# Reshaping a minibinder against a Flavobacterium DUF3997 protein

The target is a DUF3997 domain-containing protein from Flavobacterium.

Target sequence: MFISFVSCDPYDNRLTIINRTNLSLVISDRLWSKDTSIYNNKIAIDNFEFYEYQVLPYSSKKITTSGSWDRGFKNDTLVILIYNKEAILKKRVEKPSENYDIEQIIYVSRNYIKKNDWKINVNPKKTSKIVRL

Starting binder: ELTEEEIDLRIKLKDEAQKLSKPAQEVALKVVDLLMKRPDFDEEEVIKIFALFKEYAKELEKEYGGEEEEEEEQ

The two are predicted to dock like this:
């Protein structure tokens, strides 16, 4: 199984990622099948256009999805995957057949994202890759 | 390690830089990086210097249009 994006109009650009780290981030969403592991991500990330989903260090960016972000909520929770761009590029060279390491996994509730005007702060990792908002 | 205030300033300045016209945006992003590498600048000085940069960019746009404006008025 692989993660794919819904290819429909219109687009939804409500989500803002605020990168409070010194890393170049690549943002991926999980709007699809609950049967697909987030760790089986090579094909999805290899097909990704970094420019549209990259957030520079200490910057913010609106992240656009086809259709609506609302379709991605399961049990009122949206999953946002954060990757380190340099780690992706390194993995492609050194171990081209392997899946990519996820920098952070953010579980954001519908209540939180509405309360915060669809803005998510990404901070440096502490002890866990998992962030629940 | 950066303080929360330094991080907030970086984000604010980079967001402002990204709002500028495309030619100015490329330069502005480099200016932010340079200003934030100079620890001898405090936050107030960095903000003031970036504001002067924005005014200068605005004056260049006005000079461009002002040349056309002068010809029409005379």
């Amino acid at each position: 199984m692989f993660i794919s994006f819904v290819s429909c109009d219109p687009y939804d650009n409500r989500l803002t990622i605020i990168n409070r780290t010194n890393l170049s981030l690549v943002i991926s969403d999980r709007l699809w099948s609950k049967d697909t592991s987030i760790y089986n991500n090579k094909i999805a990330i290899d097909n990704f256009e970094f420019y549209e989903y990259q957030v520079l260090p200490y910057s913010s960016k609106k992240i656009t999805t086809s259709g609506s972000w609302d379709r991605g909520f399961k049990n009122d929770t949206l999953v946002i995957l954060i990757y380190n761009k340099e780690a992706i590029l390194k993995k492609r060279v050194e171990k081209p057949s392997e899946n990519y390491d996820i920098e952070q996994i953010i579980y954001v509730s519908r209540n939180y994202i509405k309360k915060n005007d669809w803005k998510i702060n990404v901070n440096p990792k502490k002890t866990s890759k998992i962030v629940r908002l | 390690e950066l303080t929360e205030e330094e991080i907030d300033l970086r984000i604010k300045l980079k967001d402002e830089a990204q709002k500028l016209s495309k030619p100015a945006q490329e330069v502005a992003l480099k200016v932010v990086d340079l200003l934030m590498k100079r620890p001898d600048f405090d936050e107030e000085e960095v903000i003031k210097i970036f504001a002067l940069f924005k005014e200068y960019a605005k004056e260049l746009e006005k000079e461009y249009g002002g040349e056309e404006e002068e010809e029409e008025e005379q």

All structures and binding effects here are computed rather than measured, and they may be mistaken.

## Helix 1 against target Arg20 and Tyr58

Round 1 tries I7Q+I11Y, and once these mutations are made, the predicted interaction is undermined. In the starting binder, Ile7 and Ile11 both lie against target Arg20 and Tyr58, with Ile11 also reaching target Ile18. The variant has no reliable docked position. A polar glutamine and a bulky tyrosine may fit this patch less well than two isoleucines, though either could be responsible. The starting design remains the current lead.

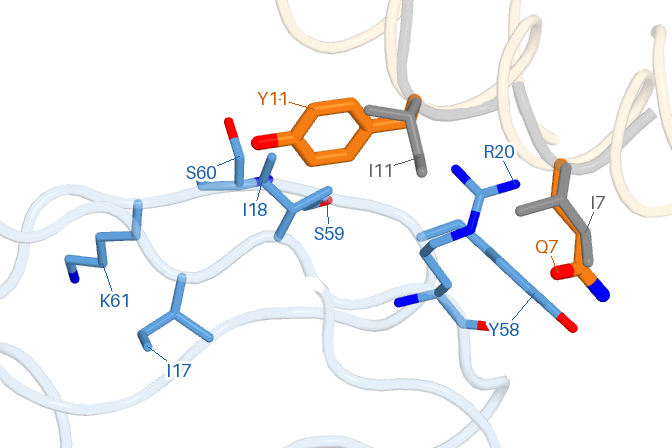
I7Q+I11Y laid onto the earlier pose near target Ile18, Arg20 and Tyr58, with old side chains gray, new ones orange and target residues blue. The close-ups each come from a single predicted structure, whose polar contacts are dashed; the text goes by what most predictions agree on, which may be fewer bonds.

As a result of I7P+K14L+Q18N in round 2, predicted affinity is lost, and again the binder cannot be placed with confidence. Besides replacing Ile7, the set removes the hydrogen bond from binder Lys14 to the backbone of target Pro57 and shortens binder Gln18, which only grazed target Ser59 and Ser60. Proline tends to disrupt helices, making it a plausible culprit, but all three mutations are dropped.

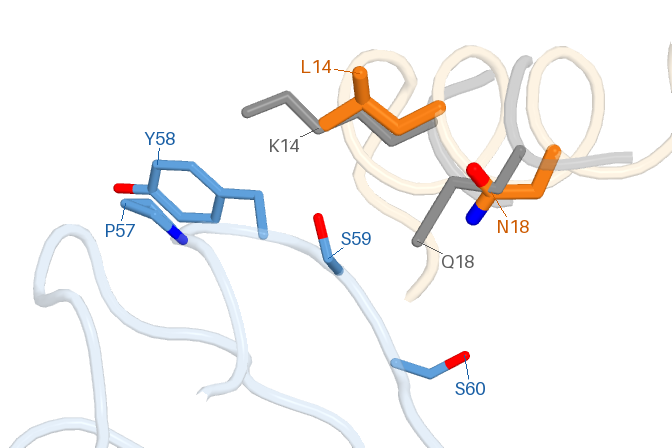
K14L and Q18N laid onto the earlier pose beside target Pro57 through Ser60.

If E4D+K14M is made, as in round 3, binding is likely to be better, and this becomes the current lead. Binder Asp4 keeps the salt bridge that glutamate made to target Arg20. Met14 trades the lysine's hydrogen bond for packing against target Leu56, Tyr58 and Ser59, a surface that could suit a flexible, nonpolar side chain. Binder Met36 also reaches target Tyr58, while Ile11 lets go of target Ile18. The gain belongs to the pair.

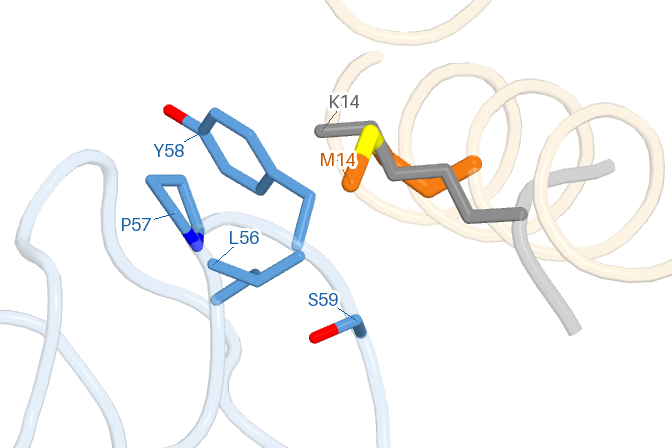
K14M with target Leu56, Pro57, Tyr58 and Ser59.

## Helices 1 and 2 around target Tyr58

With L35M in round 4, the binder is predicted to hold the target about as tightly as the current lead does. Neither leucine nor methionine at this helix 2 position makes lasting contact with the target, and Leu35 stays.

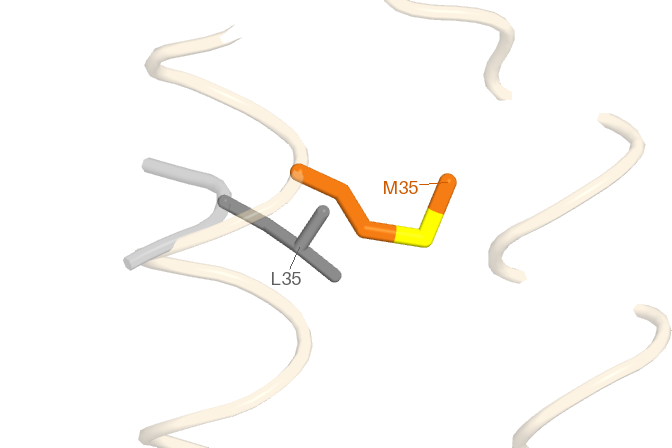
L35M, with no target residue close enough to draw.

Here's what R10V+M14K does in round 5: it leaves predicted affinity essentially unchanged. Binder Val10 rests on target Tyr58 as the arginine did, so that contact needs no charge. The restored Lys14 regains its hydrogen bond to the target Pro57 backbone and touches target Ser59. Binder Ile11 recovers target Ile18, and binder Gln18 hydrogen-bonds to target Ser59. Lysine thus seems a workable alternative to methionine, at least alongside Val10, but the current lead is kept.

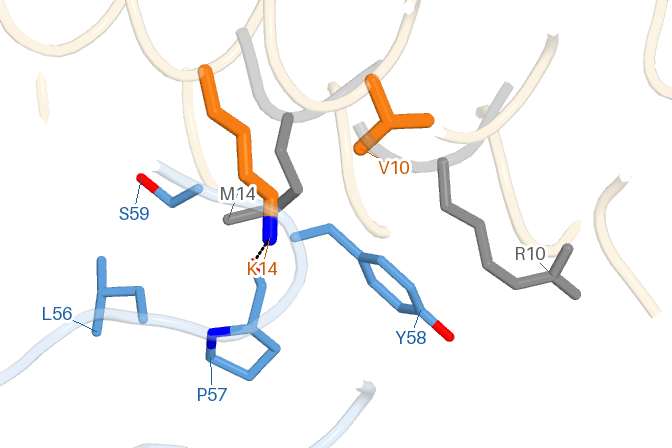
R10V and M14K beside target Leu56 through Ser59.

Once R10I+M36T is made in round 6, the modelled interaction is strengthened, and both mutations are carried forward. Binder Ile10 on helix 1 and Thr36 on helix 2 each meet target Tyr58, as their predecessors did. These shorter, branched side chains may settle against the ring with less motion to give up. Nearby, binder Ile11 picks up target Ser59, Asp15 packs against target Ser60, and Gln18 hydrogen-bonds to that serine's backbone, although Met14 leaves target Leu56. Helix 1 appears to have reseated.

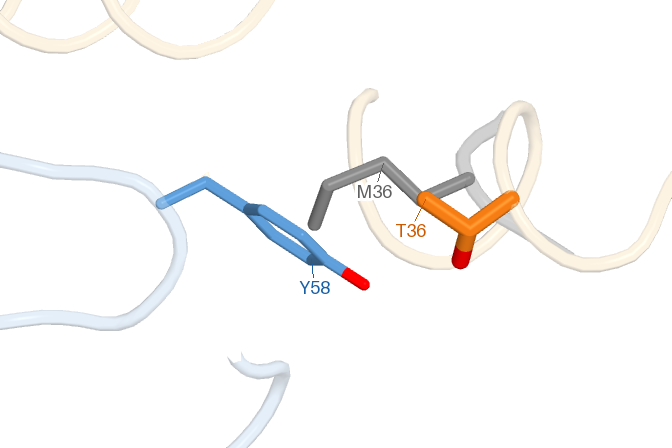
M36T beside target Tyr58, with the old binder laid onto the new pose.

As a result of D4N+M14L in round 7, a great deal of predicted affinity is lost, and the pair is discarded. Binder Asn4 still hydrogen-bonds to target Arg20 but has no charge for a salt bridge. Leu14 touches target Tyr58 just as methionine did. Binder Ile11 slips off target Arg20 and Ser59, and Asp15 loses its bond to the target Ser60 backbone. The missing charge is a likely explanation, though the branched leucine could also be displacing the helix.

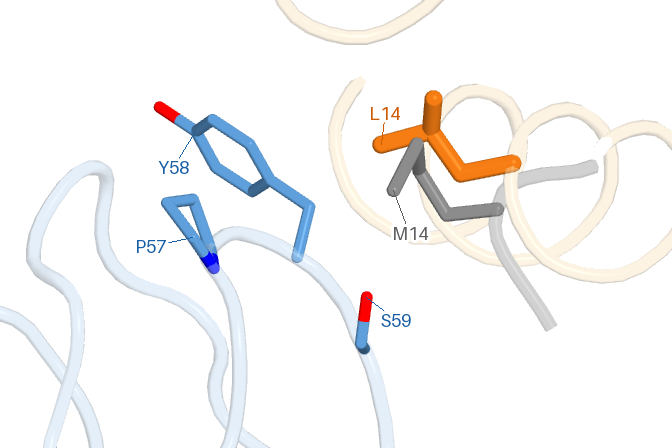
M14L with target Pro57, Tyr58 and Ser59.

## The binder's loops, helix 3 and the target Ser60 edge

If D40K is made, as in round 8, binding is likely to improve, and Lys40 joins the current lead. Neither residue at this binder loop position steadily touches the target, so the contacts do not explain the gain. Reversing the charge might affect the loop's shape or longer-range electrostatics.

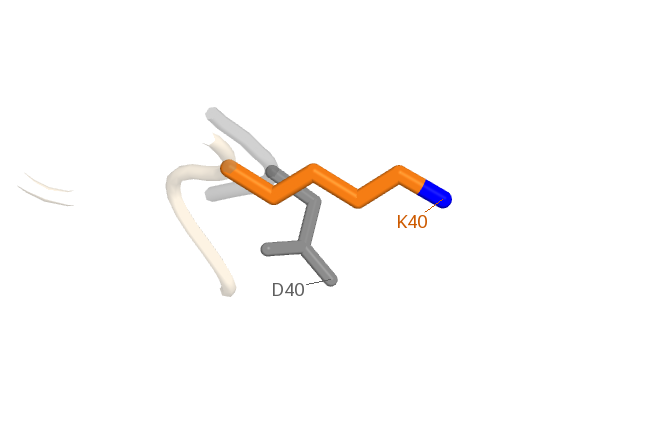
D40K, with no target residue within drawing range.

With E69A in round 9, predicted binding is about as tight as before, and the mutation is not adopted. The position lies in the binder's acidic tail and has no persistent target contact with either side chain. Binder Gln18 loses a contact with target Leu56, at no evident cost.

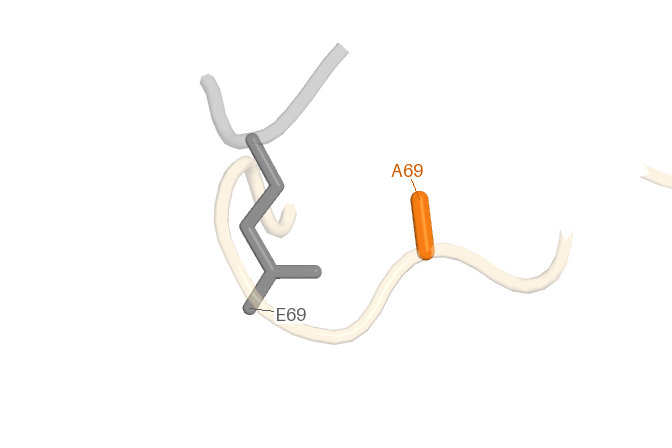
E69A, with the old binder laid onto the new pose and no target residue near enough to draw.

Round 10 brings D15E+T36I, which lowers predicted affinity and is set aside. Binder Asp15 hydrogen-bonds to both the side chain and the backbone of target Ser60, whereas Glu15 keeps only the side-chain bond. Ile36 still lies against target Tyr58, but binder Ile11 loses target Ser59 and Gln18 loses target Leu56. Glutamate's extra methylene may put the carboxylate out of register with the backbone, although a cost from Ile36 cannot be excluded.

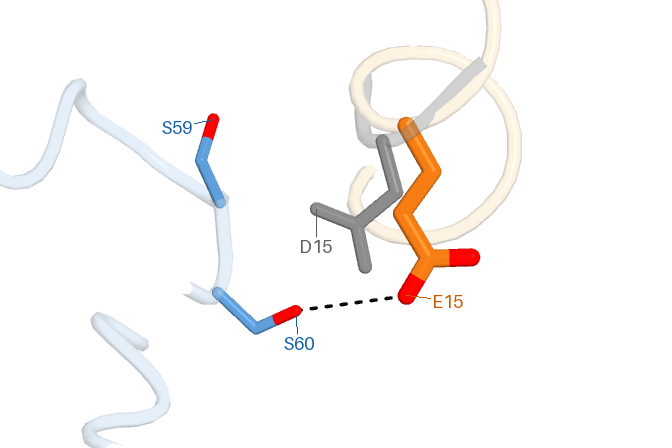
D15E with target Ser59 and Ser60.

Once E43Q+E63K is made in round 11, the computed interaction is preserved at about the same level, so the current lead stands. Both positions are on binder helix 3, without steady target contact before or after. Binder Leu2 gains target Tyr58 as Thr36 loses it. Together with round 9, this suggests that making the binder less negative is not enough to explain the effect of D40K.

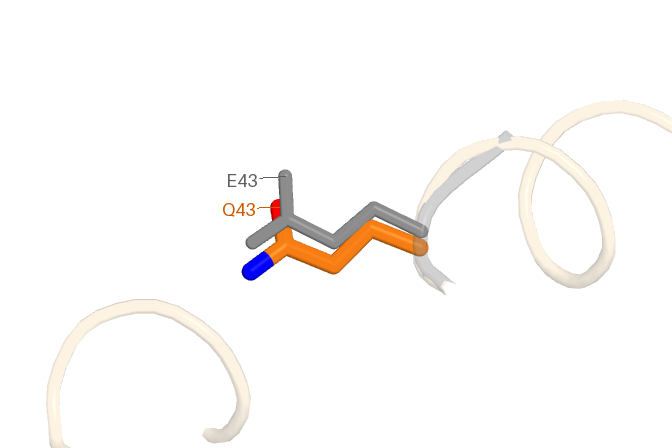
E43Q, with no target residue close enough to show.

As a result of I10V+D15Y+K22V in round 12, predicted affinity falls steeply, and the variant is rejected. No trustworthy pose emerges. Valine at binder position 10 was tolerated in round 5, and Lys22 on helix 2 only brushed target Tyr51. Suspicion therefore falls mainly on Tyr15, which puts a large ring where a small carboxylate bonded to target Ser60, though it is not tested alone.

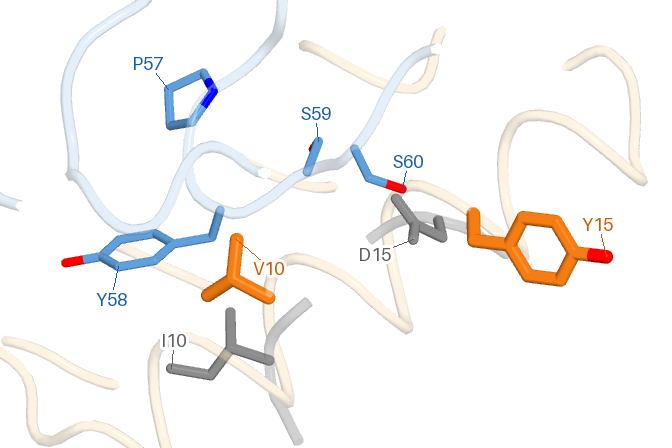
D15Y and I10V laid onto the earlier pose beside target Pro57 through Ser60.

## The binder's framework and helix 2 near target Leu56

If L20F+V46A+F53Y is made, as in round 13, binding is likely to be better, and all three mutations enter the current lead. Binder position 20 is in the loop after helix 1, and positions 46 and 53 are on helix 3. None has a steady target contact in either form. Binder Leu2 takes up target Tyr58 and Thr36 releases it, but the same exchange brought no gain in round 11. The contacts leave this result unexplained, and altered packing within the binder is only a possibility.

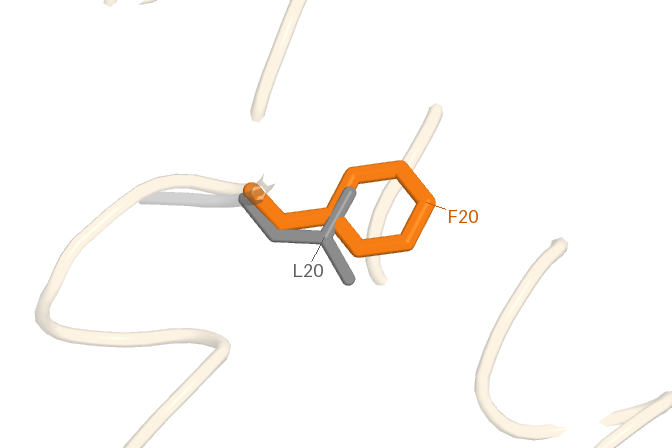
L20F, with no target residue near enough to draw.

With L52I in round 14, the binder is expected to bind much like the current lead, which keeps Leu52. The swap only moves a branch point in a helix 3 side chain that makes no sustained contact with the target.

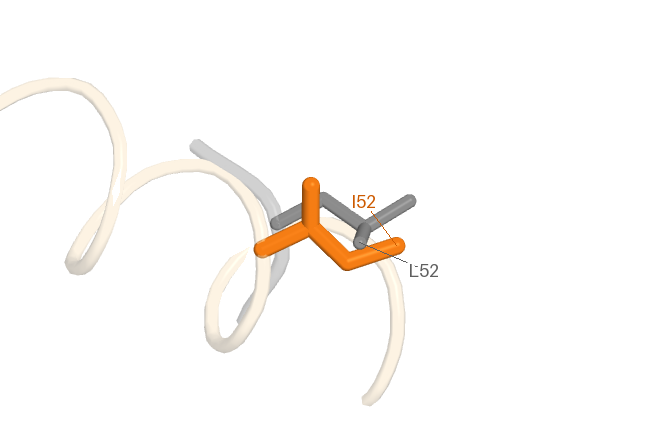
L52I, with no target residue within drawing range.

Round 15 makes Q25M alone, and it lowers predicted affinity. Binder Gln25 on helix 2 only skims target Leu56, whereas Met25 packs against it. Methionine beside leucine looks chemically sensible, so the contacts do not account for the loss. An added hydrophobic contact need not improve the whole design, and Gln25 stays.

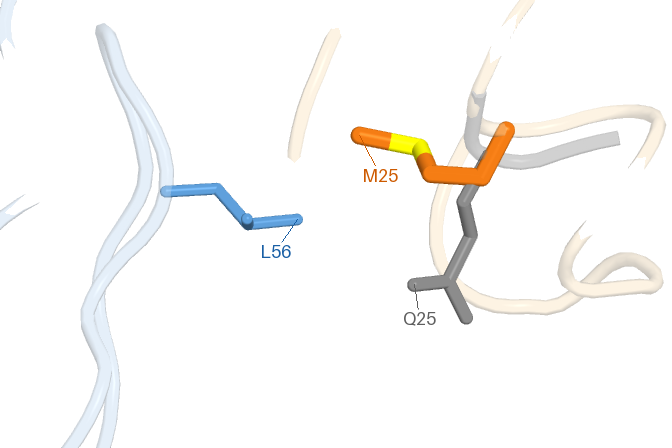
Q25M beside target Leu56.

## Helix 1 and its neighbors, from target Arg20 to Ser60

Once D8E+I10F+L29I is made in round 16, the predicted interaction is badly undermined, and none of the three is kept. Binder Glu8 retains the salt bridge to target Arg20, and Phe10 still meets target Tyr58. On helix 2, Leu29 covered target Leu56 and Pro57, but Ile29 reaches only the proline. Binder Met14 and Gln25 now touch target Leu56, while target Arg20 loses its packing with Ile11 and a backbone hydrogen bond with Asp4. The larger side chains at 8 and 10 may shift helix 1, but their effects cannot be separated from that of Ile29.

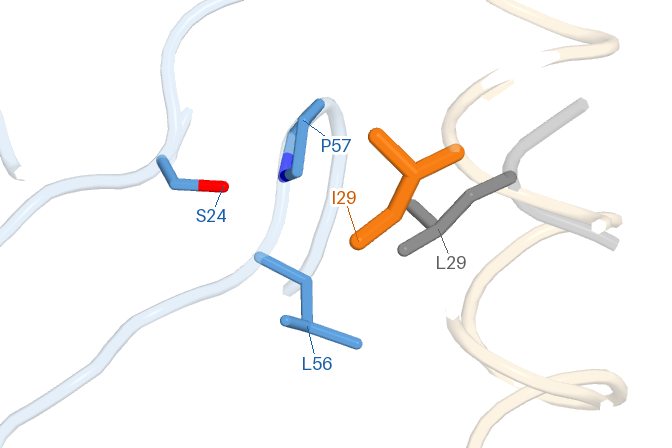
L29I with target Ser24, Leu56 and Pro57.

As a result of D4Y+D8Q in round 17, predicted affinity drops sharply, and the current lead is retained. Binder Asp4 and Asp8, a helical turn apart, both formed salt bridges to target Arg20. Neither tyrosine nor glutamine can replace that charge, and the model finds no dependable placement. Like round 7, this points to the acids as an anchor.

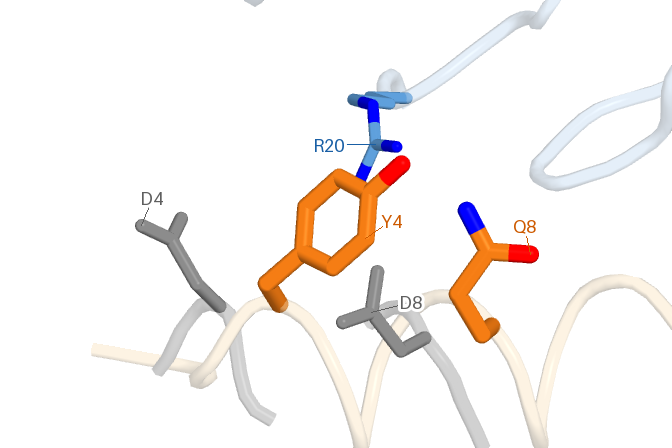
D4Y and D8Q with target Arg20.

If L2N+D15S is made, as in round 18, binding is likely to be far poorer, and the pair is dropped. Binder Leu2, just ahead of helix 1, lay against target Tyr58, and Asp15 bonded to target Ser60. Neither replacement holds a steady contact, probably because asparagine is too polar and serine too short and uncharged. Binder Ile7 also leaves target Tyr58, Ile11 leaves target Arg20, and Gln18 loses its bond to the target Ser60 backbone, as though the whole helix has loosened.

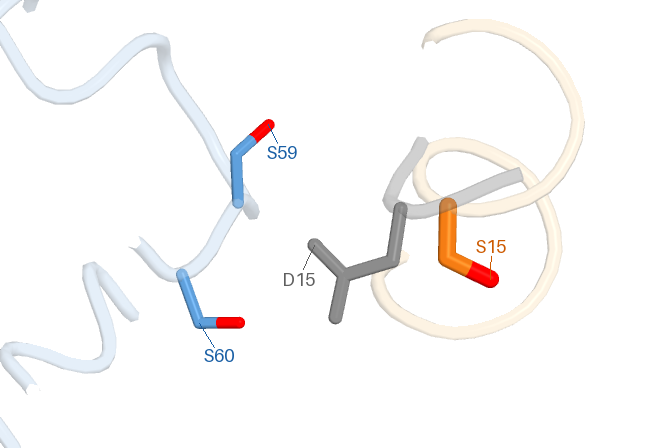
D15S with target Ser59 and Ser60.

## What this target wants from a binder

The best design comes from round 13 and carries E4D+R10I+K14M+L20F+M36T+D40K+V46A+F53Y. It has a confidently modelled interface and is predicted to bind far better than the starting design.

Final binder: ELTDEEIDLIIKLMDEAQKFSKPAQEVALKVVDLLTKRPKFDEEEAIKIFALYKEYAKELEKEYGGEEEEEEEQ

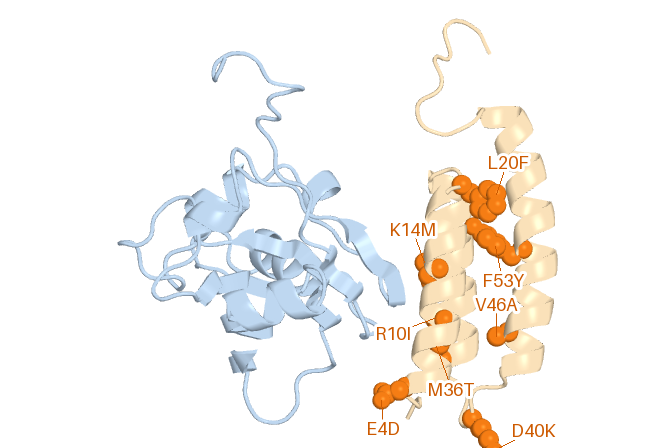
The final complex, with the target pale blue, the binder pale orange and side chains that differ from the start as orange spheres.

The predictions favor a binder whose first helix spans three features of the target. At target Arg20, they favor acids at binder positions 4 and 8, both aspartate in the best design. Around target Tyr58, they favor aliphatic side chains: binder Leu2, Ile7, Ile10, Ile11 and Met14, joined by Val32 from helix 2, with Ile7 and Ile11 also covering target Arg20. Positions 10 and 14 allow some latitude, since valine and lysine together were tolerated. At target Ser60, they favor binder Asp15, which bonds to both side chain and backbone, supported by Gln18. Binder Leu29 adds cover over target Leu56 and Pro57.

The predictions argue against neutralizing the acids, changing Asp15, putting proline or polar residues at binder position 7, or introducing aromatic rings on the binding face of helix 1. Those lessons come from combined mutations and are provisional for any one position, whereas Met25 is disfavored on its own. Away from the target, the predictions favor Lys40 and the combination of Phe20, Ala46 and Tyr53 in the binder, for reasons the contacts do not reveal.